Designing a minibinder against bacterial 8-oxo-dGTP diphosphatase

The target is a bacterial 8-oxo-dGTP diphosphatase: MTDEQTKPVVKVVAGILCRDQKVLLARRPAGDPLAGFWEFPGGKVEPGETPQRALERELDEEFGVKVRAGDFLASRLHSYPDRTIELVVYWATIEGEIAELNAHDDVAWVSPTDLEHYPLAPADEFLKEILLVRSWGSDAIAATQEEASC

The starting minibinder: GVSLKSLLEKQMKKLEALFKAASKYNPEKMRKLFEKNQDKLKSPKGFILFVEAMIIELYEQPGISEEERKKFLKEIKKIAKEILEEYLEENQ

Modelled complex:
């Protein structure tokens, strides 16, 4: 059996929760196949559910906190031996403080430049690169807006 | 006018060489990516979005090894940072 012929596609949402120029990472717990790896939190999108609603539901379940999904950021496919993940990623804001850790054993607010120090789940690795480049671009965009003739 | 466009044209040969190397596993998709984003390369915002699309493509190419991906990512980031830094310096 080849991966391309019978492999199911699972739609998963992740949130880039931005606060004070840092983003939220959560560490997979002991017993998980990726124990000790960090991820941008989220979960499976259920039938009939938008990715934004799935994100808000999952983060309430995982952290006991209200989250508001924002703009779409990126999507990609990631291949595992038994399935393909369609990962869709949204910006989001947290309303309040993290109250519980029901699915993870740790959380961290991390600047884009510090993301390189965190071992990310394979499906999420591309996001550290994207967030780093966006941090550089924020400086360049601000300079462009100061130049009226640009 | 637009100094980022001038800087990008200066670096175009580097980007084209990188595209050709990265496209060996899916050359048609890489060509379409470049064509789709050419008008966006006129601004820092458009350039950043283009770089993000290149990064995503590297993670979606089925034949690329992890070592090879890291090599391309290193070069893409180097070129992108150099262009953005030159733009900032010329506009100060």
């Amino acid at each position: 059996m080849t991966d391309e012929q019978t492999k199911p596609v699972v739609k998963v949402v992740a949130g880039i929760l931005c606060r004070d120029q840092k983003v939220l990472l959560a560490r997979r717990p002991a017993g998980d196949p990726l124990a000790g790896f960090w991820e941008f939190p989220g979960g499976k999108v259920e039938p009939g559910e938008t990715p934004q609603r799935a994100l808000e539901r999952e983060l309430d379940e995982e952290f006991g906190v209200k989250v508001r999904a924002g703009d779409f950021l990126a999507s990609r496919l990631h291949s595992y031996p038994d399935r393909t993940i369609e990962l869709v990623v949204y910006w989001a804001t947290i309303e309040g403080e993290i109250a519980e850790l029901n699915a993870h054993d740790d959380v961290a607010w991390v600047s884009p430049t510090d993301l390189e120090h965190y071992p990310l789940a394979p499906a999420d690795e591309f996001l550290k690169e994207i967030l780093l480049v966006r941090s550089w671009g924020s400086d360049a965009i601000a300079a462009t807006q100061e130049e009226a003739s640009c | 006018g637009v100094s980022l466009k001038s800087l990008l044209e200066k670096q175009m040969k580097k980007l084209e060489a990188l595209f050709k190397a990265a496209s060996k596993y899916n050359p048609e998709k890489m060509r379409k990516l470049f064509e789709k984003n050419q008008d966006k390369l006129k601004s820092p915002k458009g350039f950043i979005l283009f770089v993000e699309a290149m990064i995503i493509e590297l993670y979606e190419q089925p034949g690329i090894s992890e070592e090879e991906r890291k090599k391309f990512l290193k070069e893409i980031k180097k070129i992108a940072k150099e262009i953005l830094e030159e733009y900032l310096e010329e506009n100060q």

All structures and outcomes here are computed predictions, and none comes from a binding measurement.

The first trial mutates the binder's fourth helix with Ile76→Leu/Lys77→Leu/Leu88→Lys, and the design ranks better. Leu77 gives up lysine's salt bridge to target Glu129 but still lies against that residue and target Trp136, whose broad ring plausibly suits a nonpolar neighbor. Binder Tyr59 gains a hydrogen bond to the same glutamate. Lys88 only grazes the area around target Ala140, and position 76 has no steady contact. No single mutation can claim the gain, and all three enter the template, the design on which further mutations are made.

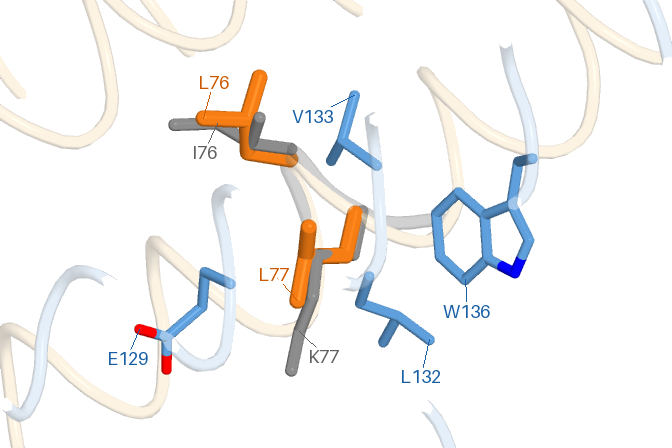
Lys77→Leu and Ile76→Leu with target Glu129 and Trp136, showing old side chains in gray, new ones in orange and target residues in blue. These views use one predicted model apiece and draw its polar contacts as dashes; the discussion ignores those that don't recur across predictions.

With Val51→Ala/Glu52→Thr/Ile56→Thr in the third helix, computed binding holds about level. Ala51 hardly reaches target Val133, Thr52 keeps target Ile130 but loses the salt bridge to Arg134, and Thr56 trades target Ile130 for Arg76 while staying on Phe126. New contacts elsewhere, including binder Ala80 against target Val133, may compensate. The template is unchanged.

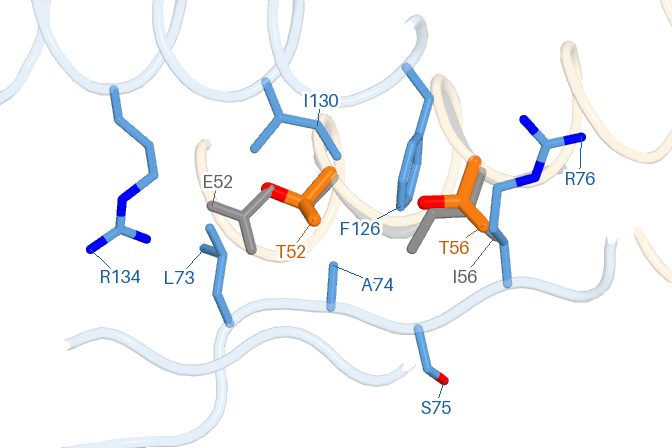
Ile56→Thr and Glu52→Thr with target Arg76, Phe126, Ile130 and Arg134.

The predicted effect of Ile48→Val/Tyr59→Ala/Leu73→Lys is negative. Binder Tyr59 had rested against target Arg76, Glu125, Phe126 and Glu129, whereas alanine makes only a backbone hydrogen bond to Arg76. Losing the ring is the likeliest cost, even though Lys73 adds a salt bridge to target Glu129. Val48 stays on target Val133 and exchanges Gly137 for Arg134.

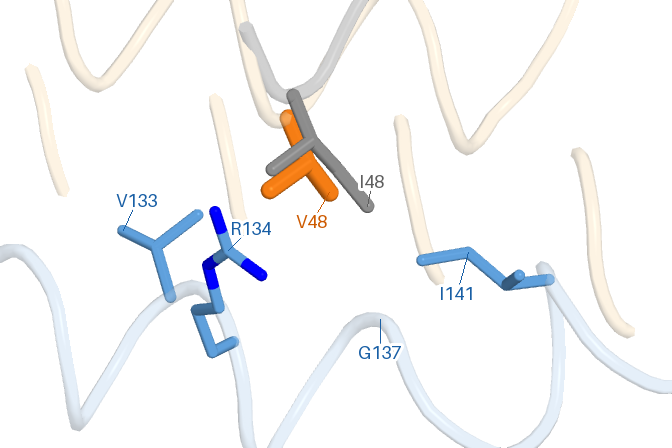
Ile48→Val with target Val133, Arg134, Gly137 and Ile141.

Ile56→Thr/Leu73→Ile/Leu77→Phe ranks worse. Phe77 extends its reach to target Leu132 and Val133, and Ile73 still meets target Glu129, but Thr56 now only brushes the target's Phe126 and Ile130. Binder Leu84 and Asn91 also lose contacts. Since Thr56 was tolerated earlier, the fourth-helix mutations are suspects, perhaps because they shift how that helix sits.

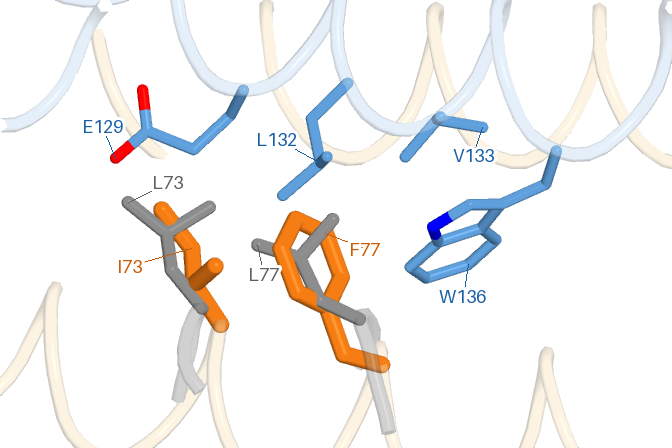
Leu77→Phe and Leu73→Ile with target Glu129, Leu132, Val133 and Trp136.

Computed binding goes down sharply with Ile48→Val/Glu52→Leu/Leu73→Phe, and the binder can no longer be placed reliably. Leucine cannot form Glu52's salt bridge to target Arg134, and a ring at 73 may crowd target Glu129. Thr52 lost that bridge without a penalty overall, so the missing charge seems an incomplete explanation.

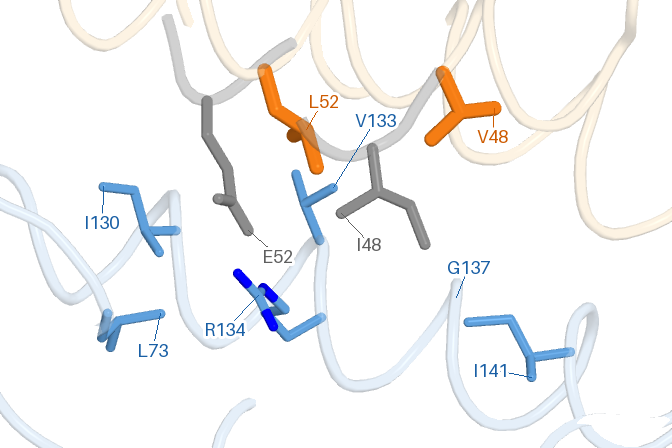
Glu52→Leu and Ile48→Val, laid onto the template's pose, with target Ile130, Val133 and Arg134.

Ile55→Tyr/Tyr59→Phe/Leu77→Tyr ranks far worse, with no dependable model of the complex. In the template, all three positions meet target Glu129. The mutations put two new rings around it and remove the hydroxyl available to hydrogen-bond with it, so crowding is a reasonable guess.

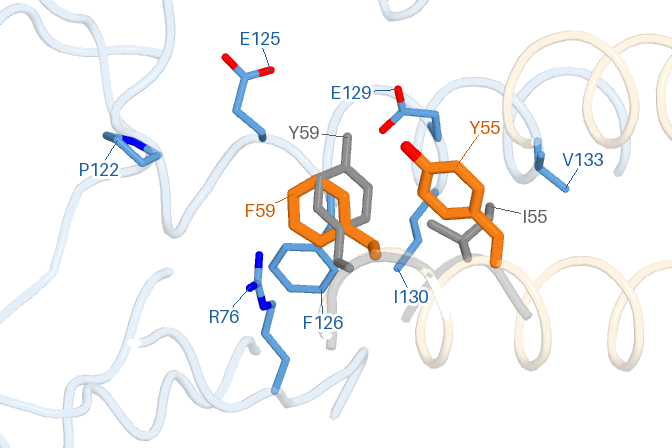
Tyr59→Phe and Ile55→Tyr, laid onto the template's pose, with target Phe126, Glu129 and Ile130.

Ile48→Val/Ile83→Met/Lys88→Leu is expected neither to help nor to hurt. Val48 keeps target Val133 but lets go of Gly137, Leu88 settles against target Asp139 and Ala140, and Met83 has no lasting contact. The template stays as it is, and Val48 now looks an unlikely sole cause of the earlier declines.

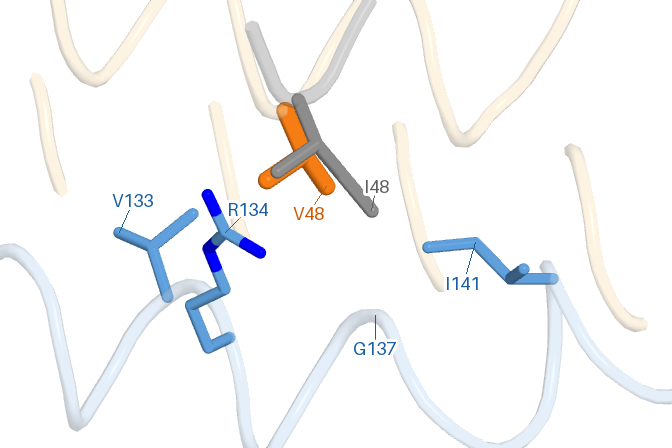
Ile48→Val with target Val133, Gly137 and Ile141.

For Ile56→Val/Tyr59→Phe/Glu60→Ala, the predicted effect is negative. Phe59 retains most of tyrosine's neighbors but loses target Glu129 and the hydrogen bond to it. Ala60 gives up both the contact with target Arg76 and the hydrogen bond to the backbone of target Leu77, while Val56 no longer reaches target Ile130. The polar links probably matter, though their share cannot be separated.

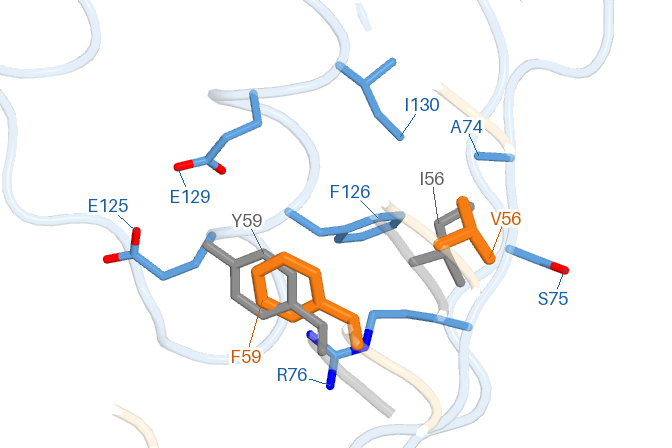
Tyr59→Phe and Ile56→Val with target Arg76, Phe126, Glu129 and Ile130.

Val2→Met/Met30→Phe/Glu86→Leu ranks better. These positions lie in a loop, the second helix and the fourth helix, and none touches the target steadily before or after, so contacts do not explain the gain. An effect on the binder's own fold is possible. This design becomes the template, in which binder Ile48 lies against target Gly137 and Ile141, and Lys88 has no steady partner.

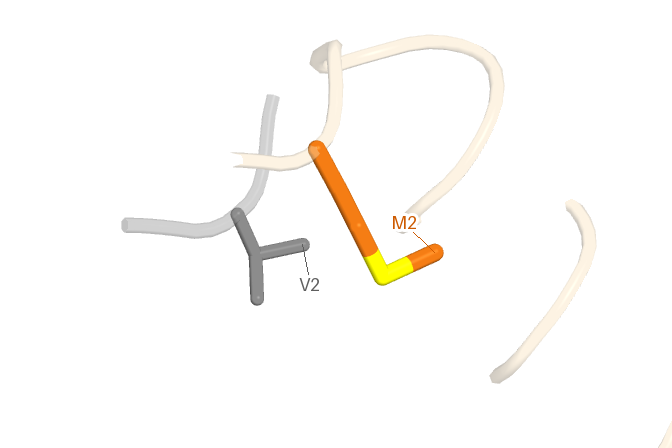
Val2→Met, with no target residue near enough to be drawn.

Ile48→Trp/Ile55→Phe/Lys88→Ile is expected to hurt badly. Trp48 hydrogen-bonds to the backbone of target Val133 and reaches Trp136, and Ile88 finds target Thr144. However, Phe55 leaves target Glu129 and Ile130 for Val133, while binder Val51, Glu52 and Ile56 lose their nonpolar contacts with target Val133, Ile130 and Phe126, respectively. The larger rings may be levering the third helix out of place.

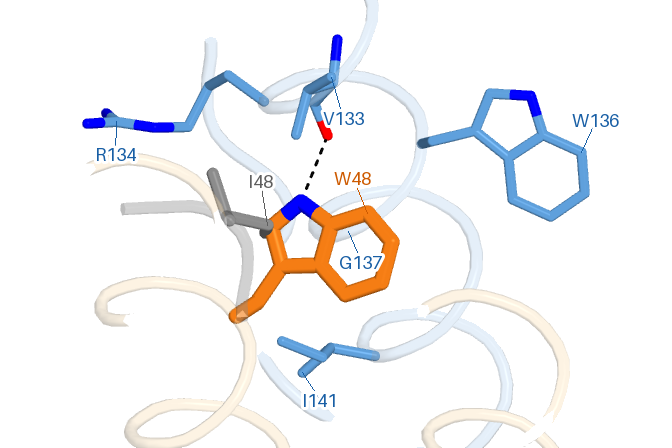
Ile48→Trp with target Val133, Trp136 and Gly137.

Glu52→Leu/Ile56→Met/Lys81→Ile brings a steep fall in computed binding and leaves the binder's position uncertain. The original residues met the target at Ile130 and Arg134, at Phe126 and Ile130, and at Trp136, respectively. Both designs containing Leu52 have now lost their pose, which makes it suspect, although it is never tested alone.

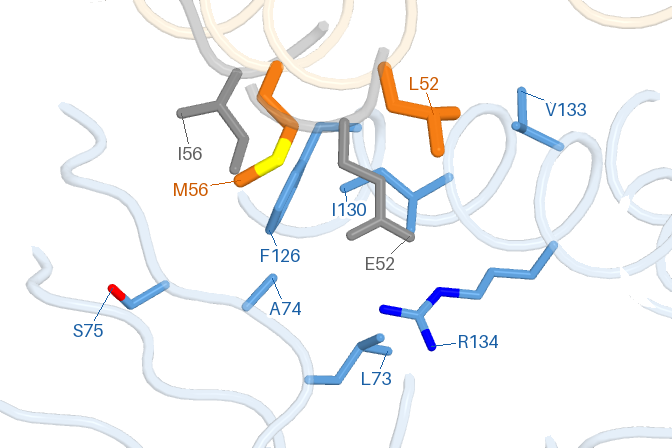
Ile56→Met and Glu52→Leu, laid onto the template's pose, with target Phe126, Ile130 and Arg134.

With Ile55→Val/Glu60→Phe/Lys88→Tyr, the design ranks much worse. Val55 keeps isoleucine's partners, and Tyr88 reaches target Ala140. Phe60 lies against target Arg76 and Leu77 but cannot accept a hydrogen bond from the backbone there. Binder Tyr59 also slips off target Glu129, and Ile48 off target Gly137. Together with the Ala60 result, this suggests that position 60 needs its polar group.

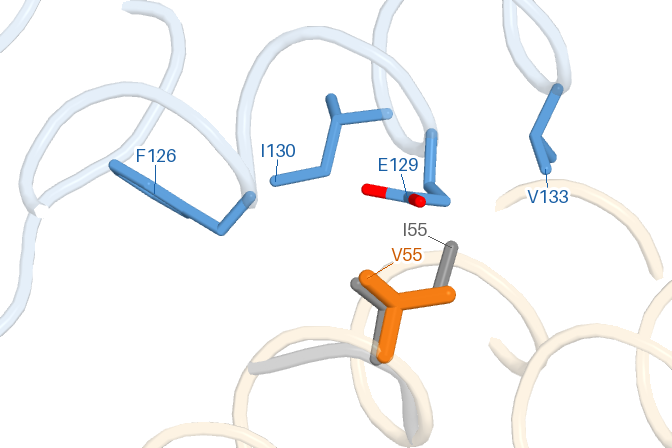
Ile55→Val with target Glu129 and Ile130.

Computed binding goes down with Ile48→Tyr/Glu52→Asp/Leu73→Val. Tyr48 adds contacts with target Val133 and Arg134, Asp52 preserves both the Ile130 contact and the Arg134 salt bridge on the target, and Val73 still meets target Glu129. The contacts offer no clear reason for the decline.

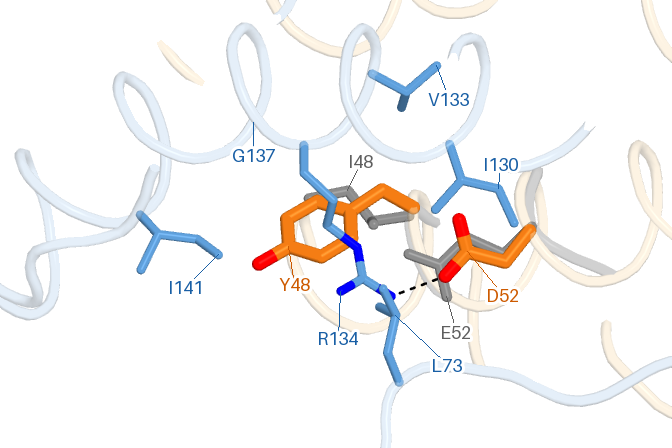
Ile48→Tyr and Glu52→Asp with target Ile130, Val133, Arg134 and Gly137.

The predicted effect is negative for Ile55→Val/Leu73→Ile/Leu77→Phe. The shorter Val55 loses target Ile130, Ile73 stays by target Glu129, and Phe77 again spreads onto target Leu132 and Val133. The Ile73 and Phe77 pair has now ranked worse with different companions, so leucine may fit better at one or both sites despite the ring's wider reach.

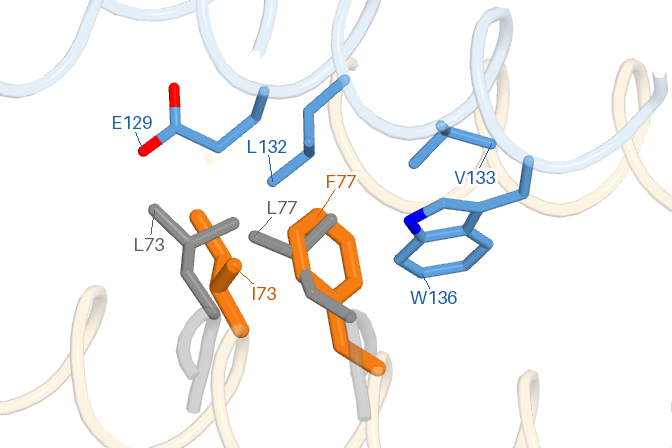
Leu77→Phe and Leu73→Ile with target Glu129, Leu132, Val133 and Trp136.

Ile55→Tyr/Ile56→Tyr/Tyr59→Asn is expected to hurt severely, and no trustworthy binding arrangement emerges. The two isoleucines had covered target Phe126, Glu129 and Ile130, where tyrosines may be too bulky. Asparagine, meanwhile, is probably too short to span the surface that Tyr59 occupied.

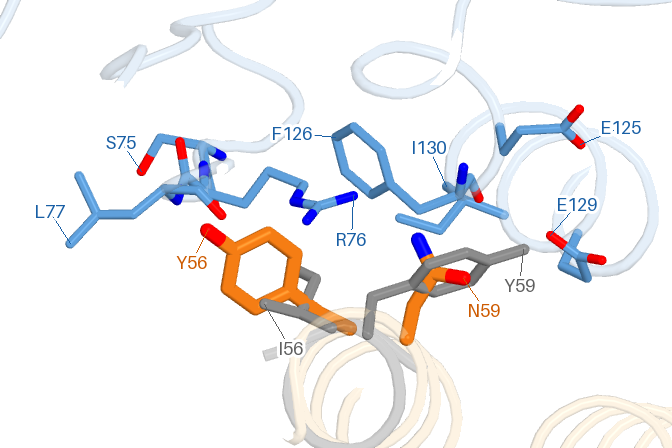
Tyr59→Asn and Ile56→Tyr, laid onto the template's pose, with target Arg76, Phe126, Glu129 and Ile130.

Tyr59→Lys/Glu60→Trp/Lys81→Leu ranks far worse, and where the binder sits is again unresolved. Lysine might seem a match for target Glu125 and Glu129, but it lacks the ring and brings positive charge near target Arg76. Trp60 removes the acidic group that bonded to the backbone of target Leu77, and Leu81 changes a contact with target Trp136. Any of these could contribute.

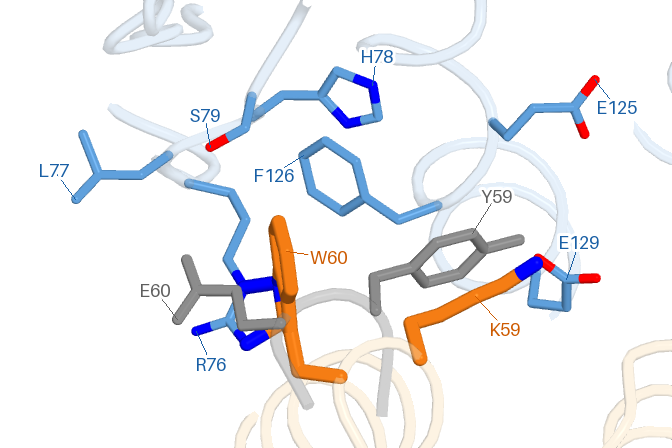
Tyr59→Lys and Glu60→Trp with target Arg76, Leu77, Glu125 and Glu129.

The best design overall is the template carrying Val2→Met/Met30→Phe/Ile76→Leu/Lys77→Leu/Glu86→Leu/Leu88→Lys. It ranks better than the start, and its interface is predicted with confidence: GMSLKSLLEKQMKKLEALFKAASKYNPEKFRKLFEKNQDKLKSPKGFILFVEAMIIELYEQPGISEEERKKFLKELLKIAKEILELYKEENQ

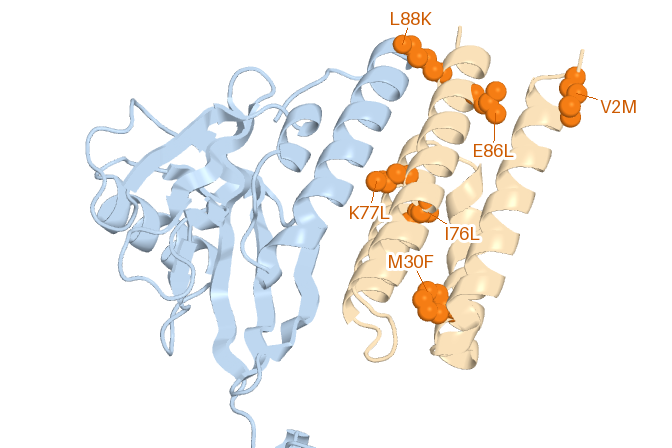
The whole final complex, with the target pale blue, the binder pale orange and side chains that differ from the start as orange spheres.

Against this target, the predictions favor a binder that lays its third and fourth helices along the target helix running from Glu125 to Gly137 and reaches the neighboring strand at Arg76 and Leu77. They favor tyrosine at binder position 59, with its ring against target Arg76 and Phe126 and a hydrogen bond to Glu129, and glutamate at 60 to bond to the strand's backbone. Every design that replaces either ranks worse, though always alongside other mutations.

Around target Phe126, Ile130 and Val133, the preference is for modest aliphatic side chains, namely binder Val51, Ile55 and Ile56, with Ile48 farther along. Binder Glu52 pairs with target Arg134, although a design with smaller residues at 51, 52 and 56 holds level. On the fourth helix, the favored residues are Leu73 and Leu77 beside target Glu129, with Leu77, Lys81 and Leu84 against target Trp136. Binder position 88 seems less demanding.

The predictions disfavor new aromatic rings at binder positions 48, 55, 56, 60, 73 and 77, leucine at 52, and aliphatic replacements for Lys81. Extra contacts alone do not signal a better design here, and positions away from the interface are worth varying too.